Target, a universal stress protein from Nitrospirota: MSPIGKNSCSTLGFKKLLISTDGSKSAIEAVNEALSLAKTCSSKLYVLSVIEVNPEYAALASTLVEKAGIKTRKHLETIKKQALKSGIDCETIVHQGEEPYKFIVDEARKKKVDMIIIGSHGRTGIKRLMLGSVASRVIGHAPCKVLVVPV

Starting design, a 91-residue minibinder: SEKEEILDEAAEALEKGEIKKLPLIAPPGPSEEDIKKFKEIFSKINEVIKKKKDSKKFKKLLKELLKLIEPYPGSIILIKSPDGKVLKSLS

In silico complex, binder last:
Amino acid sequence: MSPIGKNSCSTLGFKKLLISTDGSKSAIEAVNEALSLAKTCSSKLYVLSVIEVNPEYAALASTLVEKAGIKTRKHLETIKKQALKSGIDCETIVHQGEEPYKFIVDEARKKKVDMIIIGSHGRTGIKRLMLGSVASRVIGHAPCKVLVVPV
Amino acid sequence: SEKEEILDEAAEALEKGEIKKLPLIAPPGPSEEDIKKFKEIFSKINEVIKKKKDSKKFKKLLKELLKLIEPYPGSIILIKSPDGKVLKSLS
């Protein structure tokens, strides 16, 4: 059972959670943490992925961007199926653009989430023991608490 | 004190190899200076956990982290074992 028990859920305000995932192994650990917390607290879970793309380059690589979109939606549907099997109210969100932290913060604000959950670094993390640029920028701009899951 | 006891128990758990992860619930709106300090402490703590040595440095870093999050109520440091169980929490 999570160290955050059901008695703490309403006090801490975990009615709405947002997990940002890029499909990496570190993201899987953060997703599992989000699913566990959402189940414990009966939270609404938003699952967000941002397909990072430079719009100037996207025209030259449109097939690659399309393939990334298909792969991302399949990944999120797998997570949504896991959530539904555990009785978790779950919605998936896909964005495409630059600077993933902006989309993460914007969605957290729009949905009025109580906490953002992210891994300490993404698929391109150079140093696995450090806090990545996306995570640090989310912490700096988030409208709510951020749970950082180290990998 | 109670916090000092938890810190001593955490240092002992590190020596025994019982600590795997240190997740953190961070508050909204920290200053740029505090974010830089957080990144540095986070990196150093996870390095010490990986090496499973220097419990005195681990305890010192946890004290620094507690001091850094002191102005941010609702921050929680979680100390997790390899099987995912929370051994201790600090706030």

The site centres on a target strand running from Lys145 to Val149, with Pro150 just beyond it. Nearby are a helix bearing Ser136 and Ile139 and a hydrophobic loop, Leu129 to Leu131. The binder's first strand pairs with the target strand through backbone hydrogen bonds, its second helix lies against the loop, and its Lys21 and Lys80 form salt bridges with target Glu29 and Glu33, respectively.

All structures and outcomes here are computed, and none has been checked by experiment. Each variant carries mutations in the binder and is compared with the template, the best design so far.

Problem: Is the variant with Lys21→Ile, Pro23→Ser and Phe42→Gln a tighter or a looser binder than the template?

Solution: Far looser, by prediction. In the template, all three residues rest on target Pro150. Lys21 also makes its salt bridge, and Phe42 reaches target Ser120 and Val148. The variant cannot be placed on the target with confidence. Losing a charge pair while making two nonpolar contacts polar is a plausible cause, but no single mutation can be blamed.

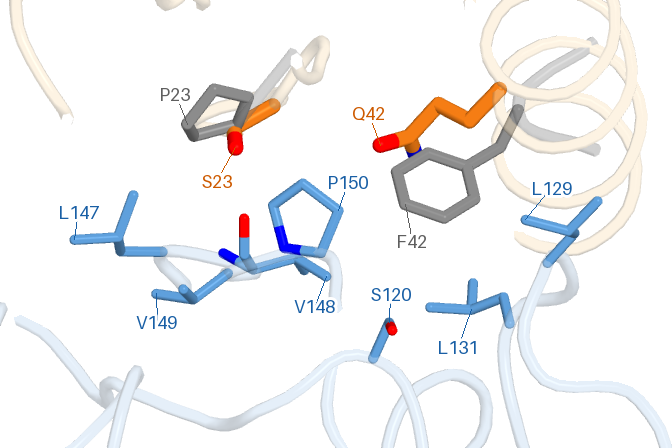
Phe42→Gln and Pro23→Ser, laid onto the template's pose near target Ser120, Val148 and Pro150, with old side chains gray, new ones orange and target residues blue. Here and below, any dashes link polar atoms that lie close in one sampled model; the text counts only contacts that most of the models share.

Problem: Does Ala26→Gln make the binder stickier?

Solution: No, it is predicted to be far less sticky. Ala26, in the first strand, shares a backbone hydrogen bond with target Val146, and with glutamine no reliable complex emerges. Glutamine has the same backbone groups, so the trouble probably lies in bringing a polar amide into nonpolar surroundings.

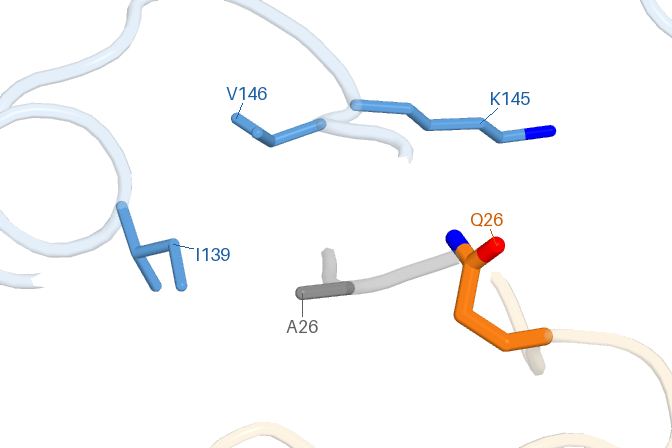
Ala26→Gln, laid onto the template's pose beside target Ile139, Lys145 and Val146.

Problem: Does Asn46→Arg undermine what the template does well?

Solution: Yes, predicted binding suffers badly. Asn46, on the second helix, only grazes target Leu129 and Pro150, yet arginine leaves the binding position uncertain. A long, charged side chain may be hard to fit between these nonpolar neighbours.

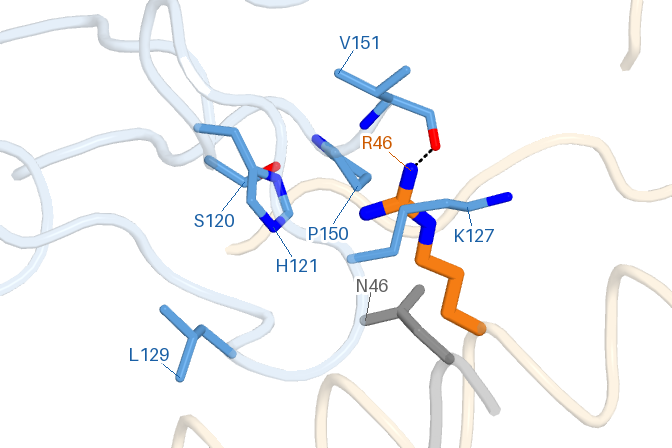
Asn46→Arg with target Ser120, Leu129 and Pro150 among the surrounding residues.

Problem: Does Glu47→Pro tighten or loosen binding?

Solution: It loosens predicted binding greatly. Glu47 just brushes target Leu129, so there is little contact to lose, but the variant finds no convincing fit. Proline lacks the backbone NH that helical hydrogen bonding needs, and it probably distorts the second helix.

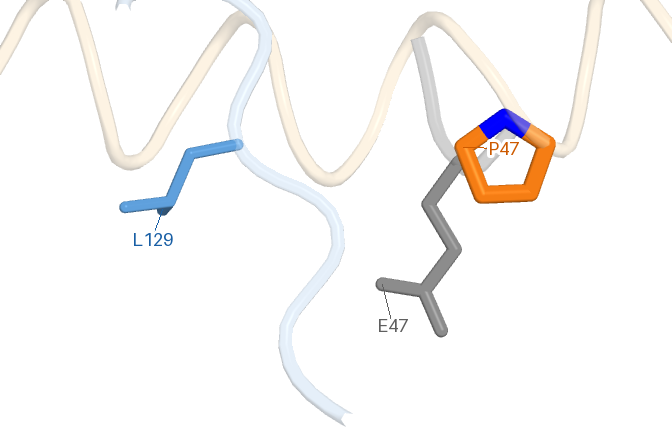
Glu47→Pro near target Leu129.

Problem: Is the binder stickier with Ser43→Phe?

Solution: Yes, it is modelled as stickier. Serine, on the second helix, hardly reaches target Leu129 and Met130, whereas phenylalanine settles against both. The ring likely helps by covering greasy loop surface that serine leaves open. Binder Gly29 also gains a backbone hydrogen bond with target Ile139. This variant becomes the template.

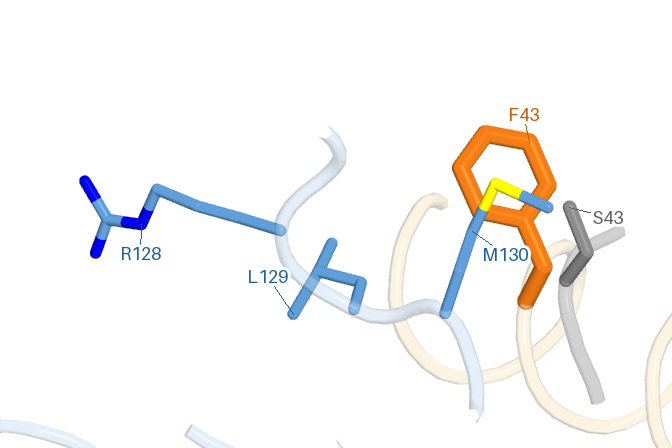
Ser43→Phe beside target Arg128, Leu129 and Met130.

Problem: Does Ala26→Glu set the template back?

Solution: Yes, severely, in the prediction. Where alanine pairs with the backbone of target Val146, glutamate yields no dependable arrangement of the two proteins. This echoes the glutamine result and suggests that the position rejects polar groups, charged or neutral, which are costly to remove from water.

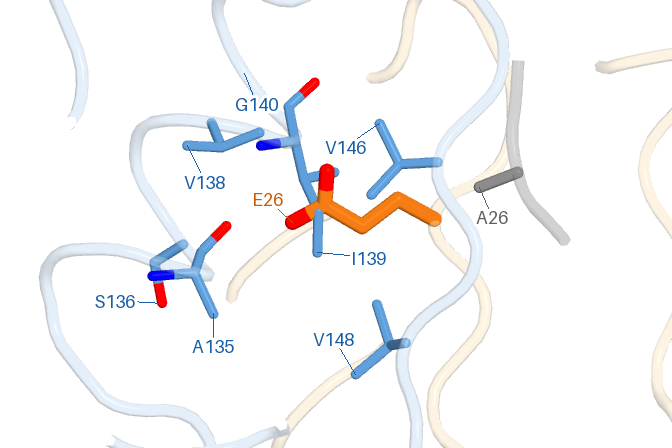
Ala26→Glu, laid onto the template's pose near target Ile139, Val146 and Val148.

Problem: Is the Phe42→Leu variant a tighter or a looser binder?

Solution: It is expected to be much looser. Phe42 sits against target Ser120, Val148 and Pro150, and with leucine the binder has no well-defined placement. Both residues are hydrophobic, so greasiness alone appears insufficient. The broad, flat ring probably fills this space in a way that a smaller, branched side chain cannot.

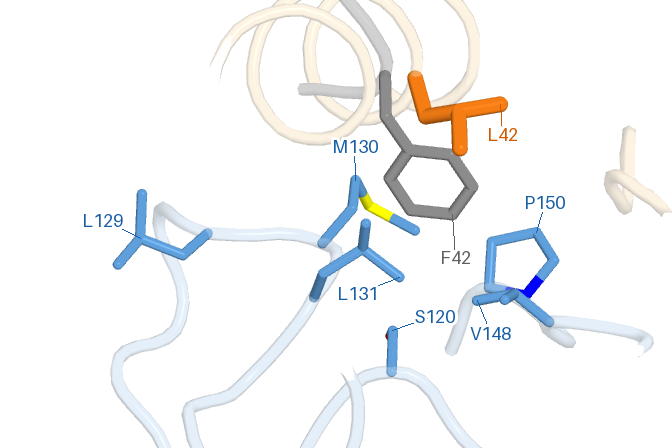
Phe42→Leu amid target Ser120, Leu131, Val148 and Pro150.

Problem: Do Leu24→Phe, Glu47→Arg and Leu78→Pro together make the binder stickier?

Solution: No, the model makes it less sticky. Phe24 keeps the backbone hydrogen bond to target Val148 and adds packing against it, while Arg47, like glutamate, only skims target Leu129. Pro78, in the second strand, gives up leucine's contact with target Ile4.

Elsewhere, binder Ala26 gains contact with target Ile139, but Gly29 loses its hydrogen bond to that residue. Binder Pro28 and Asn46 also lose their packing on target Pro143 and Leu129, respectively. Proline in a strand is a reasonable suspect, though the three mutations are not separated.

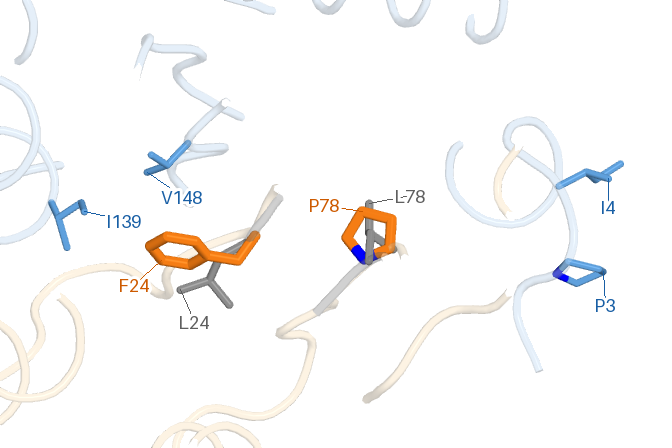
Leu24→Phe and Leu78→Pro with target Pro3, Ile4, Ile139 and Val148.

Problem: Do Leu24→Phe, Pro27→Phe and Ile35→Ser undermine the template?

Solution: Yes, the computed setback is large, and no trustworthy complex forms. In the template, Leu24 pairs with target Val148, Pro27 lies in a loop without lasting target contact, and Ile35 leans from the second helix onto target Ser136. Phe24 allowed docking in the previous variant, so suspicion falls on a loosened loop, the lost isoleucine or the combination.

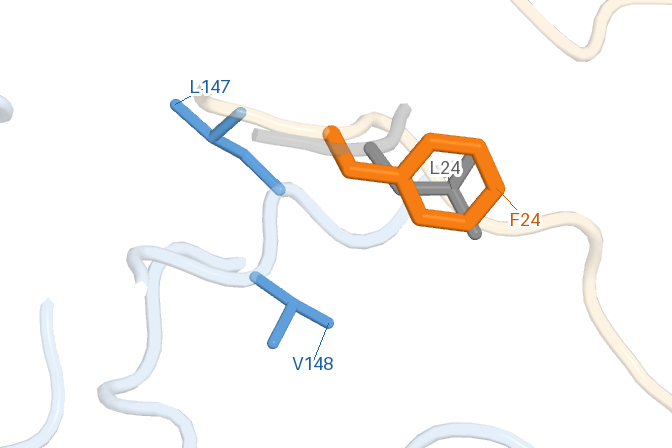
Leu24→Phe beside target Leu147 and Val148.

Problem: Does Ala26→Ile give a tighter or a looser binder?

Solution: A far tighter one, by prediction. Isoleucine retains the backbone hydrogen bond with target Val146 and adds packing on target Ile139. Binder Ile35 now meets Ile139 too, while Gly29 loses its hydrogen bond to it and Pro30 its packing.

Since glutamine and glutamate fare so poorly here, the position seems to have room for more than alanine, provided the side chain is nonpolar. Isoleucine's branched shape also suits a strand. This variant is the new template.

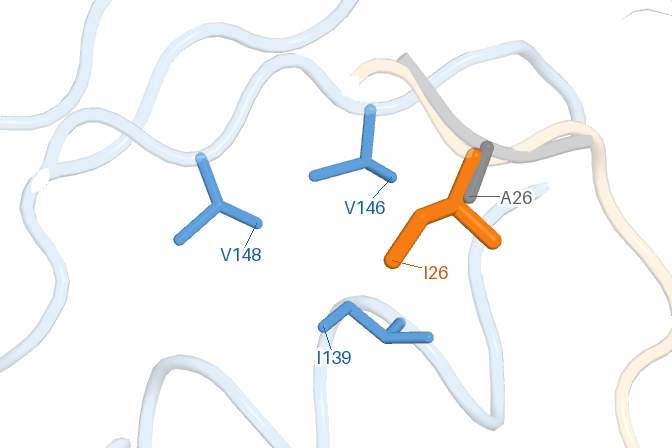
Ala26→Ile with target Ile139, Val146 and Val148.

Problem: Does Pro30→Thr make the binder stickier?

Solution: No, it is predicted to be less sticky. Pro30, in the loop after the first strand, now makes only glancing contact with target Ile139, and threonine makes no persistent contact. So small a change hardly explains the result. Proline's rigidity may help hold the loop in shape.

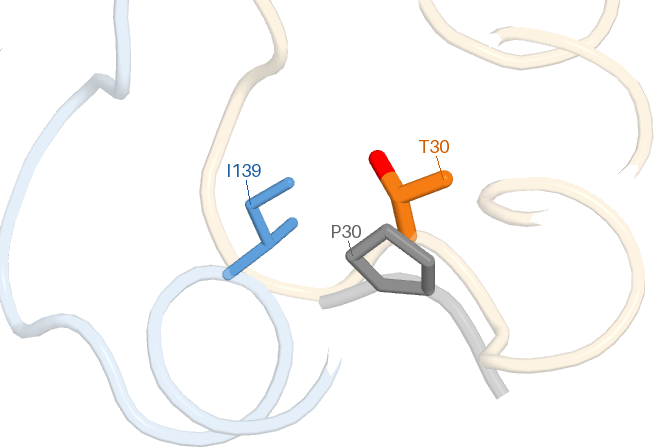
Pro30→Thr near target Ile139.

Problem: Does Lys50→Leu weaken the template's hold?

Solution: No, predicted binding keeps pace. Both side chains reach from the second helix to lie on target Leu129. The hydrocarbon stem of lysine apparently serves as well as leucine, and the template keeps Lys50.

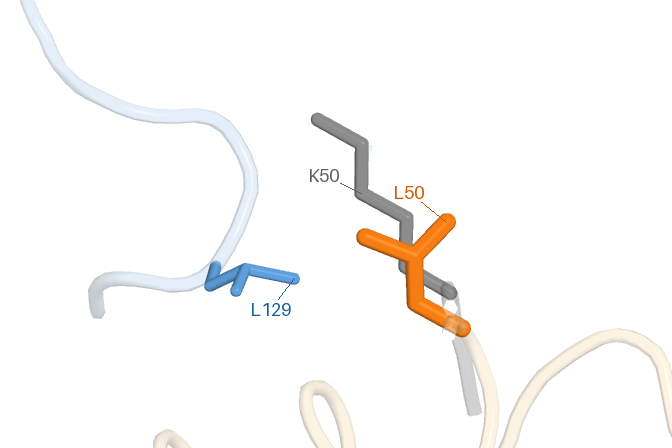
Lys50→Leu beside target Leu129.

Problem: Is the variant with Pro23→Leu, Lys39→Met and Ser89→Pro tighter or looser?

Solution: Tighter, as modelled. Pro23 rests only on target Pro150, whereas leucine also covers target Leu147 and Val149. Met39 keeps lysine's contact with target Leu131 and trades Ser136 for Val148. Ser89 has no stable target contact, and proline there merely brushes target Ile4.

Binder Lys21 gains packing and a salt bridge with target Glu33, and binder Phe43 takes over from Phe42 at target Ser120. Binder Pro28 and Ile35 lose contact with target Pro143 and Ser136, respectively. Fuller nonpolar coverage of the target strand plausibly explains the gain, but the credit belongs to the set. All three mutations enter the template.

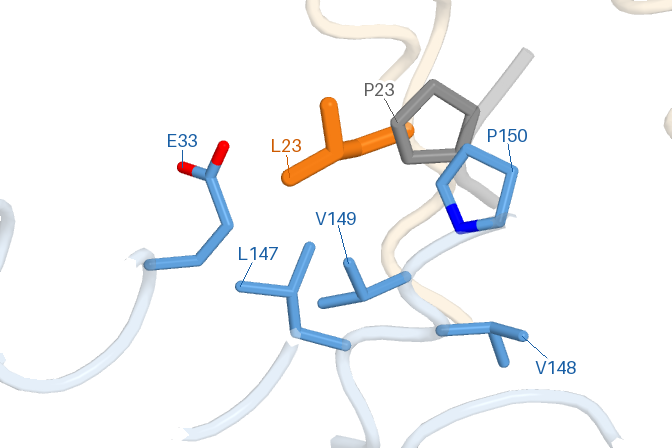
Pro23→Leu with target Glu33, Leu147, Val149 and Pro150.

Problem: Is the binder stickier with Lys63→Arg?

Solution: No, it is computed to be about equally sticky. Neither residue engages the target from this spot on the third helix, and the positive charge is preserved. The template stays as it is.

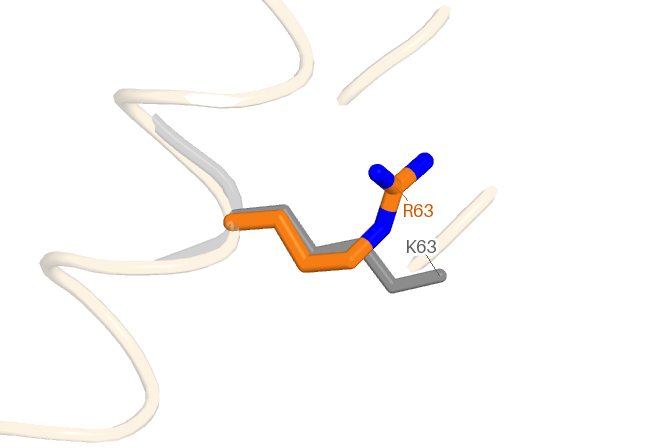
Lys63→Arg, with no target residue close enough to be drawn.

Problem: Does Glu47→Asp undermine the template?

Solution: No, predicted binding holds about level. Neither acid makes lasting contact with the target in this template. That fits the idea that proline's harm here comes through the helix backbone. Glu47 is retained.

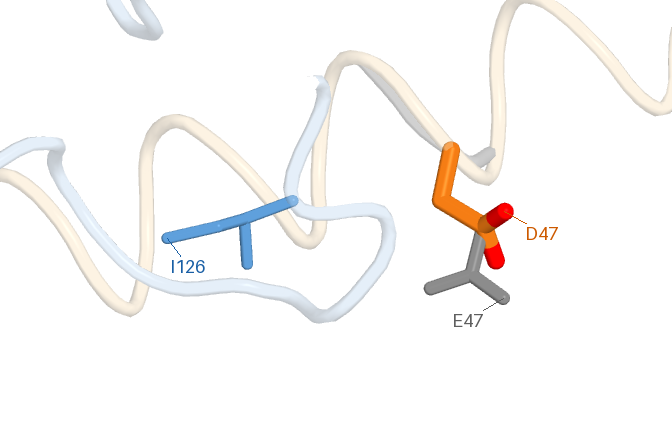
Glu47→Asp near target Ile126.

The best design carries Pro23→Leu, Ala26→Ile, Lys39→Met, Ser43→Phe and Ser89→Pro. It has a confidently modelled interface and is predicted to bind far better than the starting design.

Final design: SEKEEILDEAAEALEKGEIKKLLLIIPPGPSEEDIKKFMEIFFKINEVIKKKKDSKKFKKLLKELLKLIEPYPGSIILIKSPDGKVLKPLS

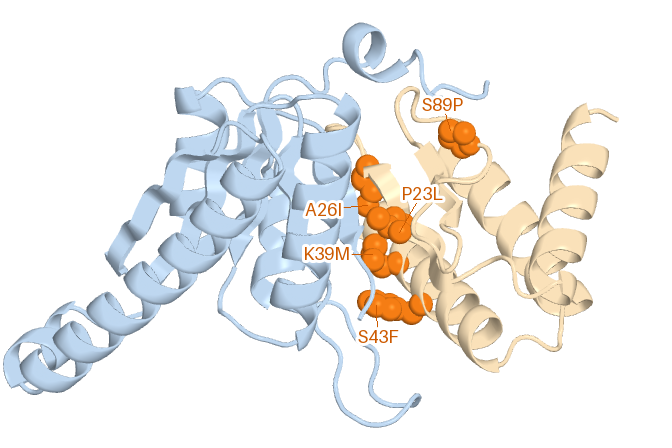
The whole final complex, target pale blue and binder pale orange, with side chains that differ from the start as orange spheres.

For this target, the predictions favor a paired strand surrounded by well-fitted hydrophobic side chains. Binder positions 24 and 26 supply backbone hydrogen bonds to target Val148 and Val146, while Ile25 lies on target Met115, Lys145 and Leu147. Position 26 does best with isoleucine, which joins binder Ile35 against target Ile139.

On the second helix, the predictions favor aromatic rings at 42, against target Val148 and Pro150, and at 43, against the target's Leu129 to Leu131 loop. Leu23 and Met39 extend the nonpolar cover, though their support comes only from a combined variant. At the edges, the best design keeps Lys21 and Lys80 paired with target Glu33, and Leu78 on target Ile4.

Binder positions 47, 50 and 63 accept aspartate, leucine and arginine, respectively, with no predicted gain. The predictions argue against polar side chains at 26, leucine at 42, arginine at 46, proline at 47 and threonine in place of Pro30.